The target is a cupin domain-containing protein from Bacillales, annotated as an (S)-ureidoglycine aminohydrolase. Its binding site is built mostly from β-strands, with exposed backbone edges flanked by aromatic, aliphatic and acidic side chains.

Target sequence: MIIMFFAKKLTAEEAQQLGVDTWEPWVGEPNKGTWHVEEQEVFYVTDGEVFITVNGEKYHITKDWIVSLAKDLVCEWDCPEFLKKNYKMNHEINLK

The starting design is a 66-residue minibinder: QPAVEVEELPDGGYIVRMTPEERRRPLAEFRRGARENPEEHFTQADLFRYFQQRHAGRRRHRRRQQ

Structure prediction before any mutation:
């Protein structure tokens, strides 16, 4: 078995230690659909929200959350209002 | 035995693990769905293109070329 998705809320210390503020900023508008994650992506939410459904379970992702999606994951993406995130592609992190 | 495992972390996070087979099946279904309903299926490349189109008339677009 391999990790396909992980998500958790970070403390300020964890976010600082990972350097999430140096990652690429992105602003998402309302959008909903099925997402094929072609390359691994990790992102940290600075504002707004998104709902990500993986294997039928919906995860509510909000400010201070980090999400990692493995290459070739297929999930549902539902951004109802907006999302501000900082992201990196093909960037492995350790959440210990 | 399980094709998908969900682990709930002590601090309220989640880890989802899948077998290789469980990963491949949804990808095949995605390819069919994208053919039938292309506006409801996307990749990261599609999101990048969508974002550029929505901001094509804004000057900050030229600052975010790559």
């Amino acid at each position: 078995m391999i990790i396909m998705f992980f998500a958790k809320k970070l403390t300020a210390e964890e976010a600082q230690q990972l350097g999430v503020d140096t990652w690429e900023p992105w602003v998402g508008e309302p959008n909903k659909g099925t997402w094929h994650v072609e390359e691994q992506e990790v992102f940290y939410v600075t504002d707004g929200e998104v709902f990500i459904t993986v294997n039928g379970e919906k995860y509510h992702i909000t400010k201070d959350w980090i999400v990692s999606l493995a290459k070739d994951l297929v999930c549902e993406w539902d951004c109802p209002e907006f999302l501000k995130k900082n992201y990196k592609m093909n960037h492995e992190i350790n959440l210990k | 035995q399980p094709a998908v495992e969900v682990e709930e972390l002590p601090d309220g996070g989640y880890i989802v693990r899948m077998t290789p087979e469980e990963r491949r099946r949804p990808l095949a279904e995605f390819r069919r769905g994208a053919r039938e309903n292309p506006e409801e299926h996307f990749t990261q490349a599609d999101l990048f293109r969508y974002f550029q189109q929505r901001h094509a008339g804004r000057r900050r677009h030229r600052r975010r070329q790559q």

The binder's second strand pairs with the target strand running from Ile2 to Ala7, and its short third strand pairs with target Thr34 and His36. Between these segments, its first helix lies against the surface around target Val74. All structures and binding effects described here are computed, not measured. Each trial mutates the parent sequence, meaning the best design so far.

What does F48Y do in the loop after the binder's third strand? Predicted binding is greatly improved. Phe48 has no lasting contact with the target, whereas Tyr48 rests against target Trp26, Glu41 and Tyr87 and hydrogen-bonds to Glu41 and Lys85. The added hydroxyl probably anchors the ring in a site that is both aromatic and charged. Binder Leu47 also gains contact with target Trp35, while binder Arg54 loses its salt bridge to target Glu29. F48Y joins the parent sequence.

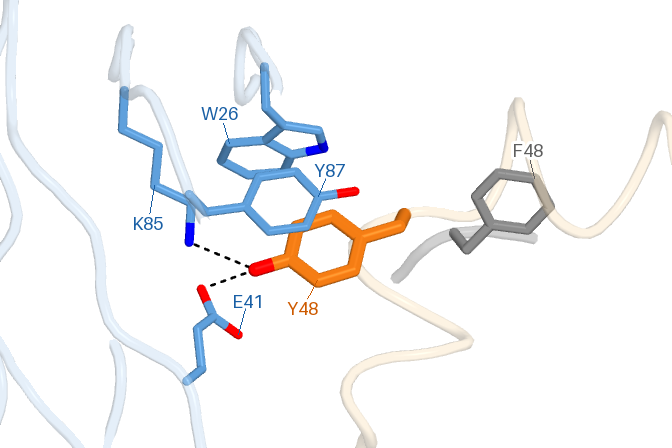
F48Y, with the old side chain in gray, the new one in orange, and target Trp26, Glu41, Lys85 and Tyr87 in blue. Throughout, dashed lines are the polar contacts of just the one model drawn; the discussion ignores those that don't recur across predictions.

How does Y48R fare at the same position? It reduces predicted binding and is dropped. Arginine could in principle pair with target Glu41, but it only grazes target Tyr87, and the tyrosine's packing and hydrogen bonds disappear. The salt bridge from binder Arg54 to target Glu29 returns, apparently without making up the loss.

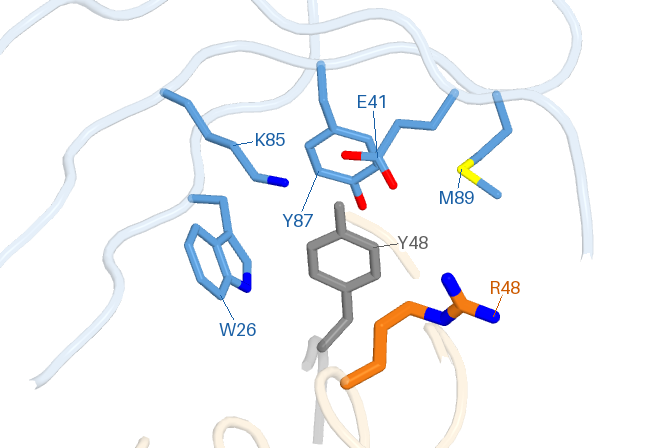
Y48R beside target Trp26, Glu41, Lys85, Tyr87 and Met89.

What follows from L47M, one residue earlier in the loop? Predicted binding is essentially unchanged. Like Leu47, Met47 touches target Trp26 and Trp35, and it adds contact with Trp77 and a backbone hydrogen bond to Trp26. Binder Tyr48 also reaches target Met89. These additions bring no clear benefit, so Leu47 stays.

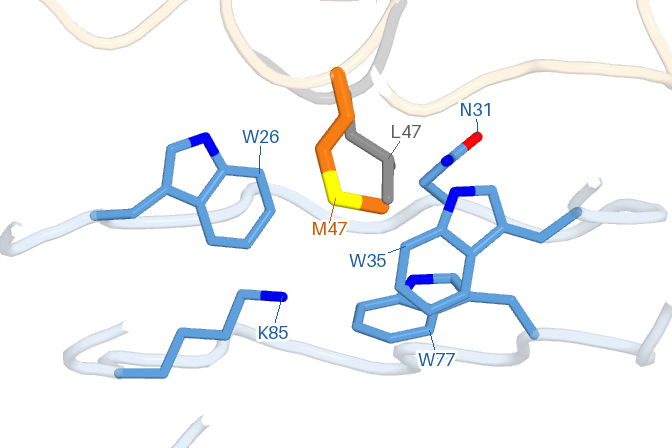
L47M among target Trp26, Trp35 and Trp77.

What is the effect of V4L/R23E, in the first strand and first helix? Predicted binding is reduced, and neither mutation is kept. Binder position 4 touches target Asn55 as either valine or leucine. Arg23 lies against target Ile2 and Met4, while Glu23 keeps only Met4 and brings a negative charge near target Asp72. Repulsion is a plausible cause, despite a new hydrogen bond from binder Glu22 to target Asn55, but the trial does not separate the mutations.

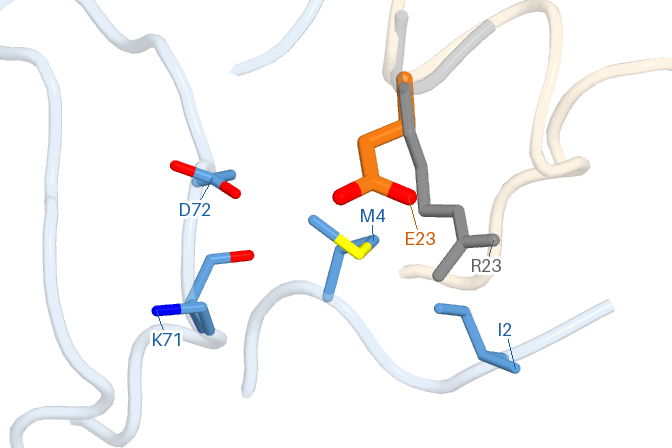
R23E near target Ile2, Met4, Lys71 and Asp72.

What about Y14W/R23K, in the second strand and first helix? The pair improves predicted binding and enters the parent sequence. Trp14 keeps the tyrosine's backbone pairing with target Ala7 and its contact with Tyr59, but not with Trp65. Lys23 retains target Met4 and loses Ile2. Target Lys8 exchanges a salt bridge with binder Asp11 for packing against binder Leu9. These contacts do not readily explain the gain, and neither mutation can be credited from this trial alone.

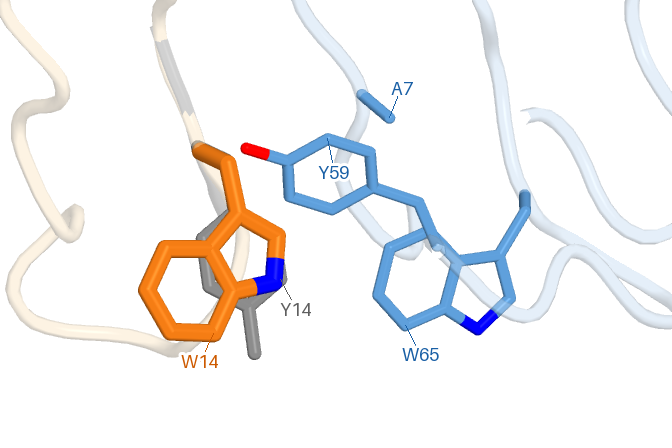
Y14W with target Ala7, Tyr59 and Trp65.

How does the design respond to F42L/L47R, in the third strand and the following loop? Predicted binding is sharply reduced, and the parent sequence stands. Leu42 preserves backbone pairing with target Thr34 and His36 but lacks the phenyl ring's contacts with Gly33, Trp35 and Trp77. Arg47 still touches target Trp35, trading the leucine's Trp26 contact for a hydrogen bond to Asn31. Both mutations remove packing against tryptophans, so either could contribute.

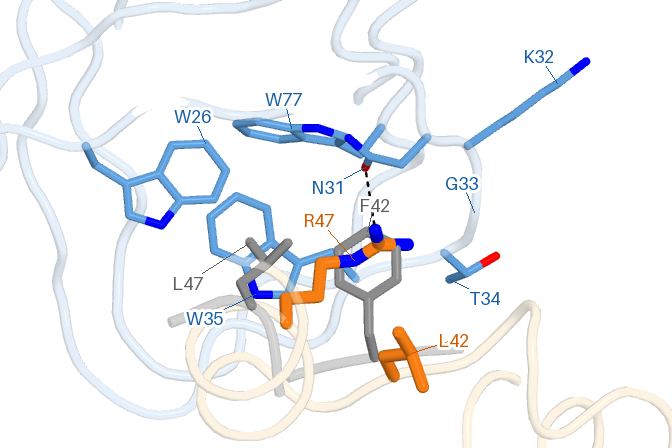
F42L/L47R with target Trp26, Asn31, Gly33, Trp35 and Trp77.

What happens with Q44M, just past the third strand? Predicted binding is greatly reduced, so Gln44 is retained. The glutamine fits against target Trp35, Val37 and Met89, and hydrogen-bonds to Glu41 and to the backbone of Glu38 and Glu39. Met44 touches target Trp35 and Trp77 but has no amide to form those bonds, which likely explains the drop. Binder Leu47 also loses contact with target Trp35.

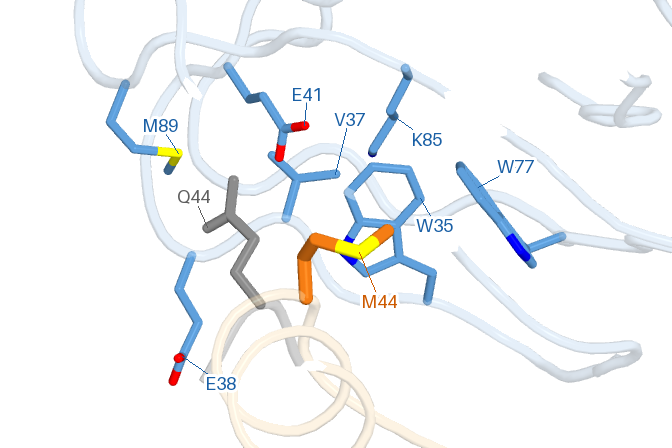
Q44M amid target Trp35, Val37, Glu38, Glu41, Trp77 and Met89.

What does Y48L, an aliphatic replacement in the same loop, produce? The result is a large reduction in predicted binding, and Tyr48 stays. Leu48 makes no stable contact where the tyrosine engages target Trp26, Glu41, Lys85 and Tyr87, and binder Leu47 loses its contact with target Trp26. Like phenylalanine, leucine suggests that hydrophobicity alone is not enough here.

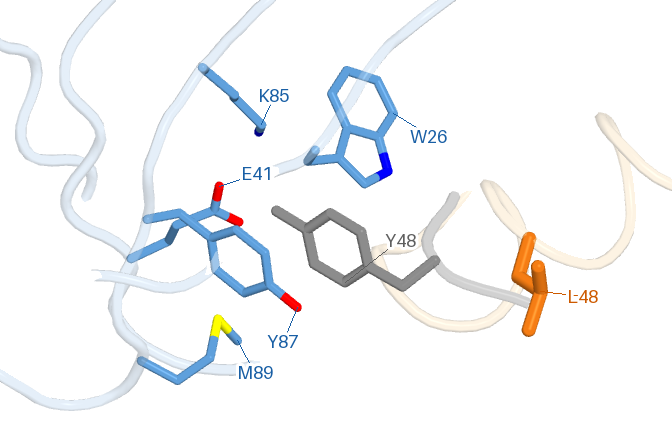
Y48L alongside target Trp26, Glu41, Lys85 and Tyr87.

How does L47M behave now that the parent sequence carries Y14W/R23K? Predicted binding is again about the same, and the mutation is left out. Met47 keeps the leucine's contacts with target Trp26 and Trp35, adding Trp77 and the backbone hydrogen bond to Trp26 as before. Either hydrophobic side chain seems adequate against these tryptophans.

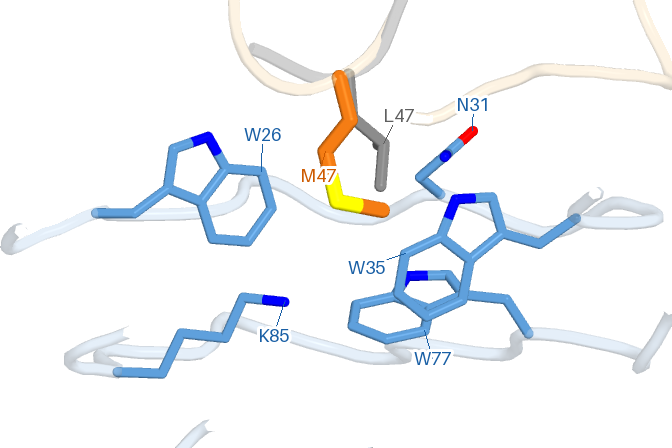
L47M with target Trp26, Asn31, Trp35, Trp77 and Lys85.

What comes of F42W, which puts a larger ring on the third strand? Predicted binding is strongly reduced, so Phe42 remains. Backbone pairing with target Thr34 and His36 survives, but Trp42 loses the phenylalanine's packing against Gly33, Trp35 and Trp77. The indole may be too bulky to settle where a phenyl ring fits.

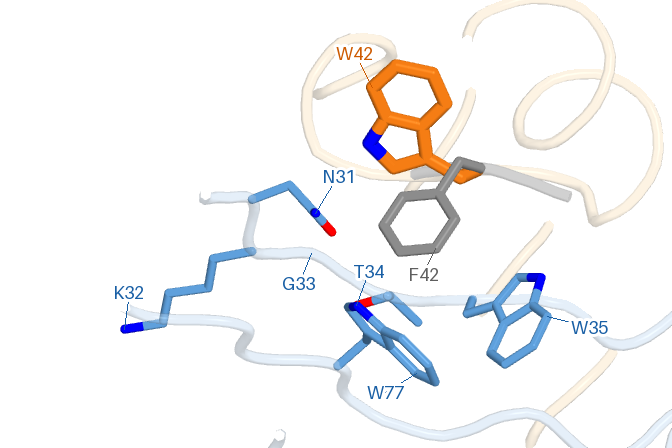
F42W next to target Gly33, Thr34, Trp35 and Trp77.

What does R54K do in the binder's second helix? It reduces predicted binding and is not adopted. Arg54 only brushes target Glu29, whereas Lys54 forms a salt bridge with it. The contacts do not account for this result, and they show that a new salt bridge need not mean a better design.

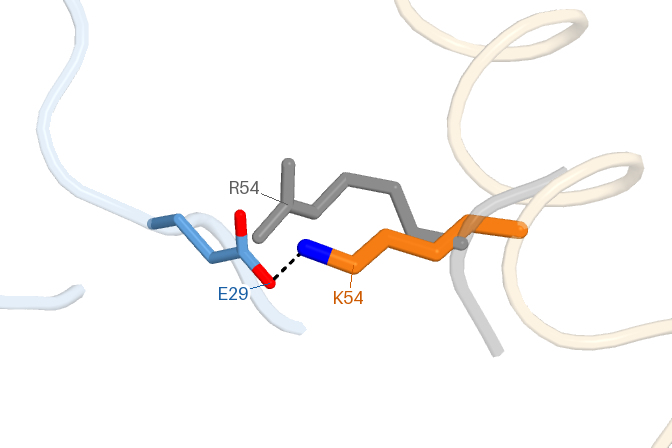
R54K opposite target Glu29.

How does P26L fare in the first helix? Predicted binding is improved, and the mutation is carried forward. Pro26 sits against target Val74, which Leu26 scarcely reaches, and binder Leu27 loses Val74 too. Elsewhere, binder Trp14 gains contact with target Trp65, binder Val16 with target Val54, and binder Gln44 adds a backbone hydrogen bond to target Glu38. The local contacts do not explain the gain, though removing proline's backbone constraint may let the binder settle differently.

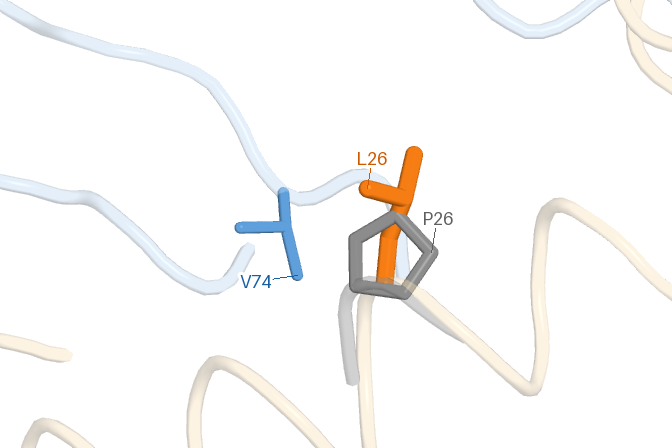
P26L beside target Val74.

What happens when W14Y restores the original second-strand residue? Predicted binding is effectively unchanged, and the parent sequence keeps Trp14. Both residues pair with the backbone of target Ala7 and lie against Tyr59 and Trp65. Target Lys8 switches from binder Leu9 back to its salt bridge with binder Asp11. Since either ring serves, R23K may underlie the earlier gain from Y14W/R23K, although the background now includes P26L.

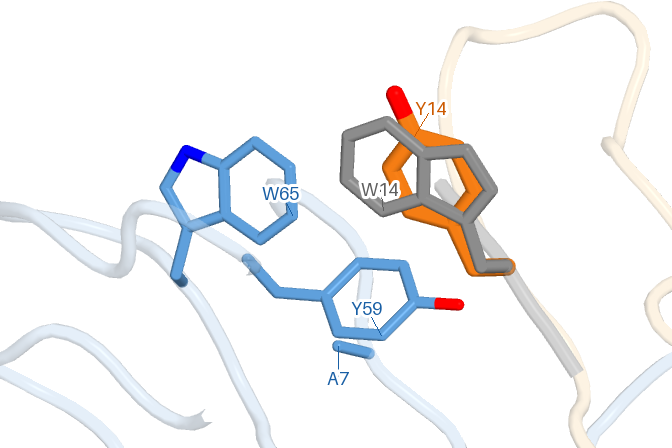
W14Y against target Ala7, Tyr59 and Trp65.

What results from L27F/F42L, in the first helix and third strand? Predicted binding is greatly reduced, and both mutations are discarded. Phe27 keeps the leucine's contact with target His36 but loses Asp72. Leu42 holds the backbone pairing and touches target Gly33 and Trp35, but no longer packs against Thr34 or Trp77. Binder Phe30 also loses target Trp35. A poorer fit at position 42 would agree with earlier trials, but the share due to L27F is unknown.

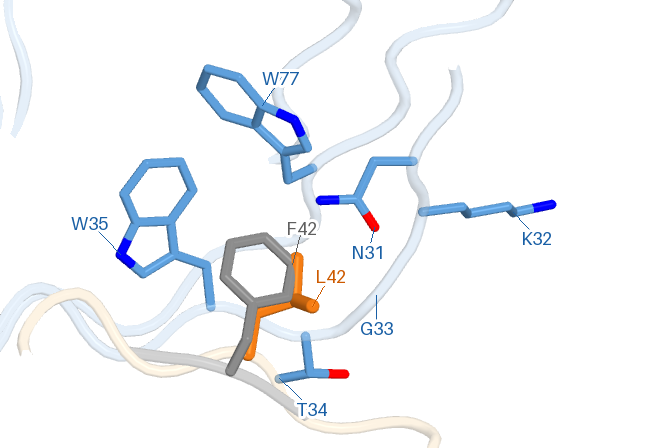
F42L near target Gly33, Thr34, Trp35 and Trp77.

What is the effect of M18V in the second strand? Predicted binding is reduced, so Met18 stays. Either residue pairs with the backbone of target Ile2 and touches Met4, leaving no obvious local explanation. Farther away, binder Phe30 loses target Trp35, binder Phe42 loses its packing against target Thr34, and binder Thr43 loses its hydrogen bond to target Glu38. The shorter, branched side chain may shift how the binder sits.

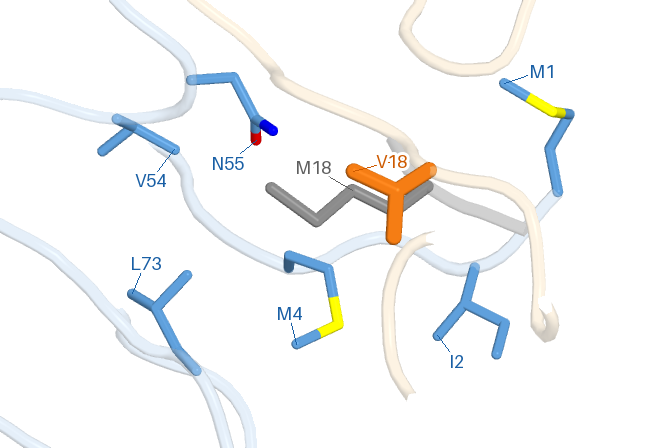
M18V with target Met1, Ile2, Met4, Val54 and Leu73.

And R17Y/F30I, in the second strand and first helix? This pair reduces predicted binding and is set aside. Tyr17 covers target Met1, Ile2 and Ile3, as the arginine does. Ile30 keeps target Thr34 and Val74 but loses the phenylalanine's contacts with Trp35 and His36, and hydrogen bonds from binder Thr43, Gln44 and Ala45 to target Glu38 are lost. The missing ring is a possible cause, though neither mutation is tested alone.

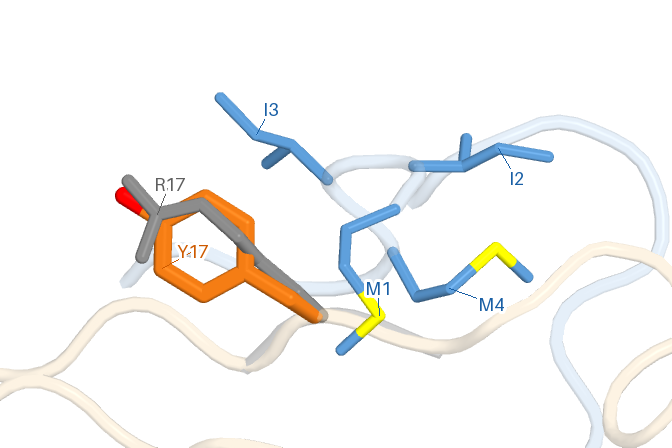
R17Y along target Met1, Ile2, Ile3 and Met4.

How does the design respond to G13W/T43H, in the second and third strands? Predicted binding is much reduced, and neither mutation is kept. Gly13 hardly meets the target, while Trp13 spreads over target Phe6, Ala7, Lys8, Ile66, Ile93 and Leu95. However, binder Leu9 loses target Lys8 and binder Ile15 loses target Phe6. His43 still touches target Glu38 but lacks the threonine's hydrogen bond. Crowding by the tryptophan, the lost bond or both may outweigh the added surface.

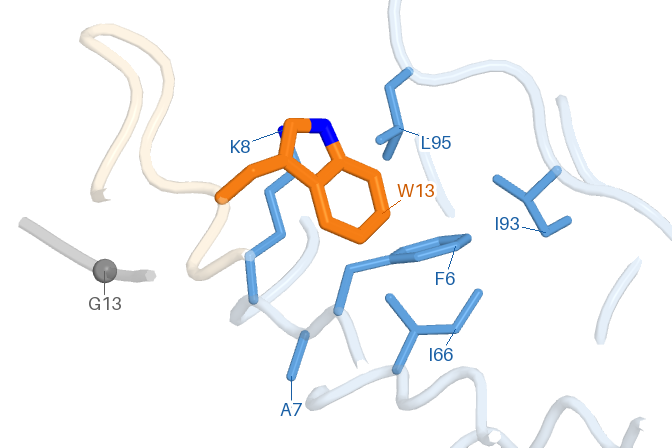
G13W, with the old binder laid onto the new pose, among target Phe6, Ala7, Lys8, Ile66, Ile93 and Leu95.

What does Y48W do in the loop after the third strand? Predicted binding is sharply reduced, and the tyrosine is retained. Trp48 finds no settled contact, giving up the packing against target Trp26, Glu41 and Tyr87 and the hydrogen bonds to Glu41 and Lys85. Although indole is aromatic and can donate a hydrogen bond, it presumably cannot match the shape of tyrosine or the placement of its hydroxyl.

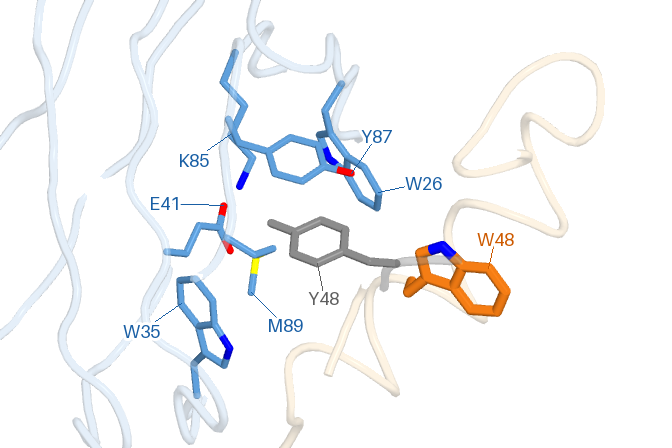
Y48W with target Trp26, Trp35, Glu41, Lys85 and Tyr87.

What follows from F42N, which places a small polar residue in the third strand? It greatly reduces predicted binding and is rejected. Asn42 maintains backbone pairing with target Thr34 and His36 but loses the ring's packing against Gly33, Thr34, Trp35 and Trp77. As with leucine and tryptophan, strand pairing apparently cannot compensate for a poorly fitting side chain.

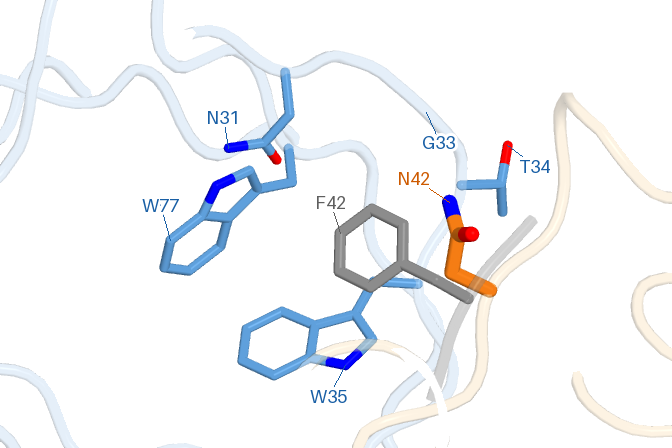
F42N beside target Asn31, Gly33, Thr34, Trp35 and Trp77.

The best design overall carries Y14W/R23K/P26L/F48Y. Its predicted binding is greatly improved over the starting design, and its interface is modelled with confidence.

Final sequence: QPAVEVEELPDGGWIVRMTPEEKRRLLAEFRRGARENPEEHFTQADLYRYFQQRHAGRRRHRRRQQ

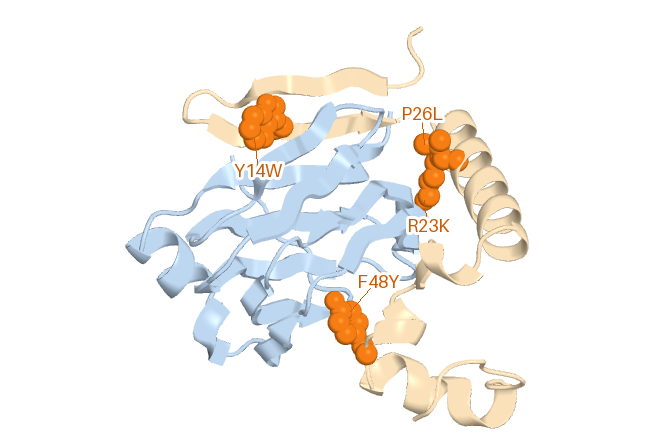
The whole final complex, with the target in pale blue, the binder in pale orange and the side chains that differ from the start as orange spheres.

The predictions favor a binder that pairs with the target's strand edges at Ile2 to Ala7 and at Thr34 and His36, with closely fitted side chains at binder positions 42, 44 and 48. Position 42 does best with phenylalanine against target Trp35 and Trp77. Position 44 favors glutamine, whose amide can bond to target Glu41 and the nearby backbone. Position 48 favors tyrosine, with its ring against target Trp26 and Tyr87 and its hydroxyl within reach of Glu41 and Lys85.

Around this core, the predictions prefer binder Met18 to valine, Leu26 to proline and Arg54 to lysine. Paired mutations give less certain support to Lys23, Phe30 and Thr43. Position 14 accepts tyrosine or tryptophan, and position 47 leucine or methionine. The results argue against resizing the rings at 42 and 48, removing the polar groups at 44 and 48, and possibly placing an acid near target Asp72. Extra bulk or a new salt bridge does not by itself improve predicted binding.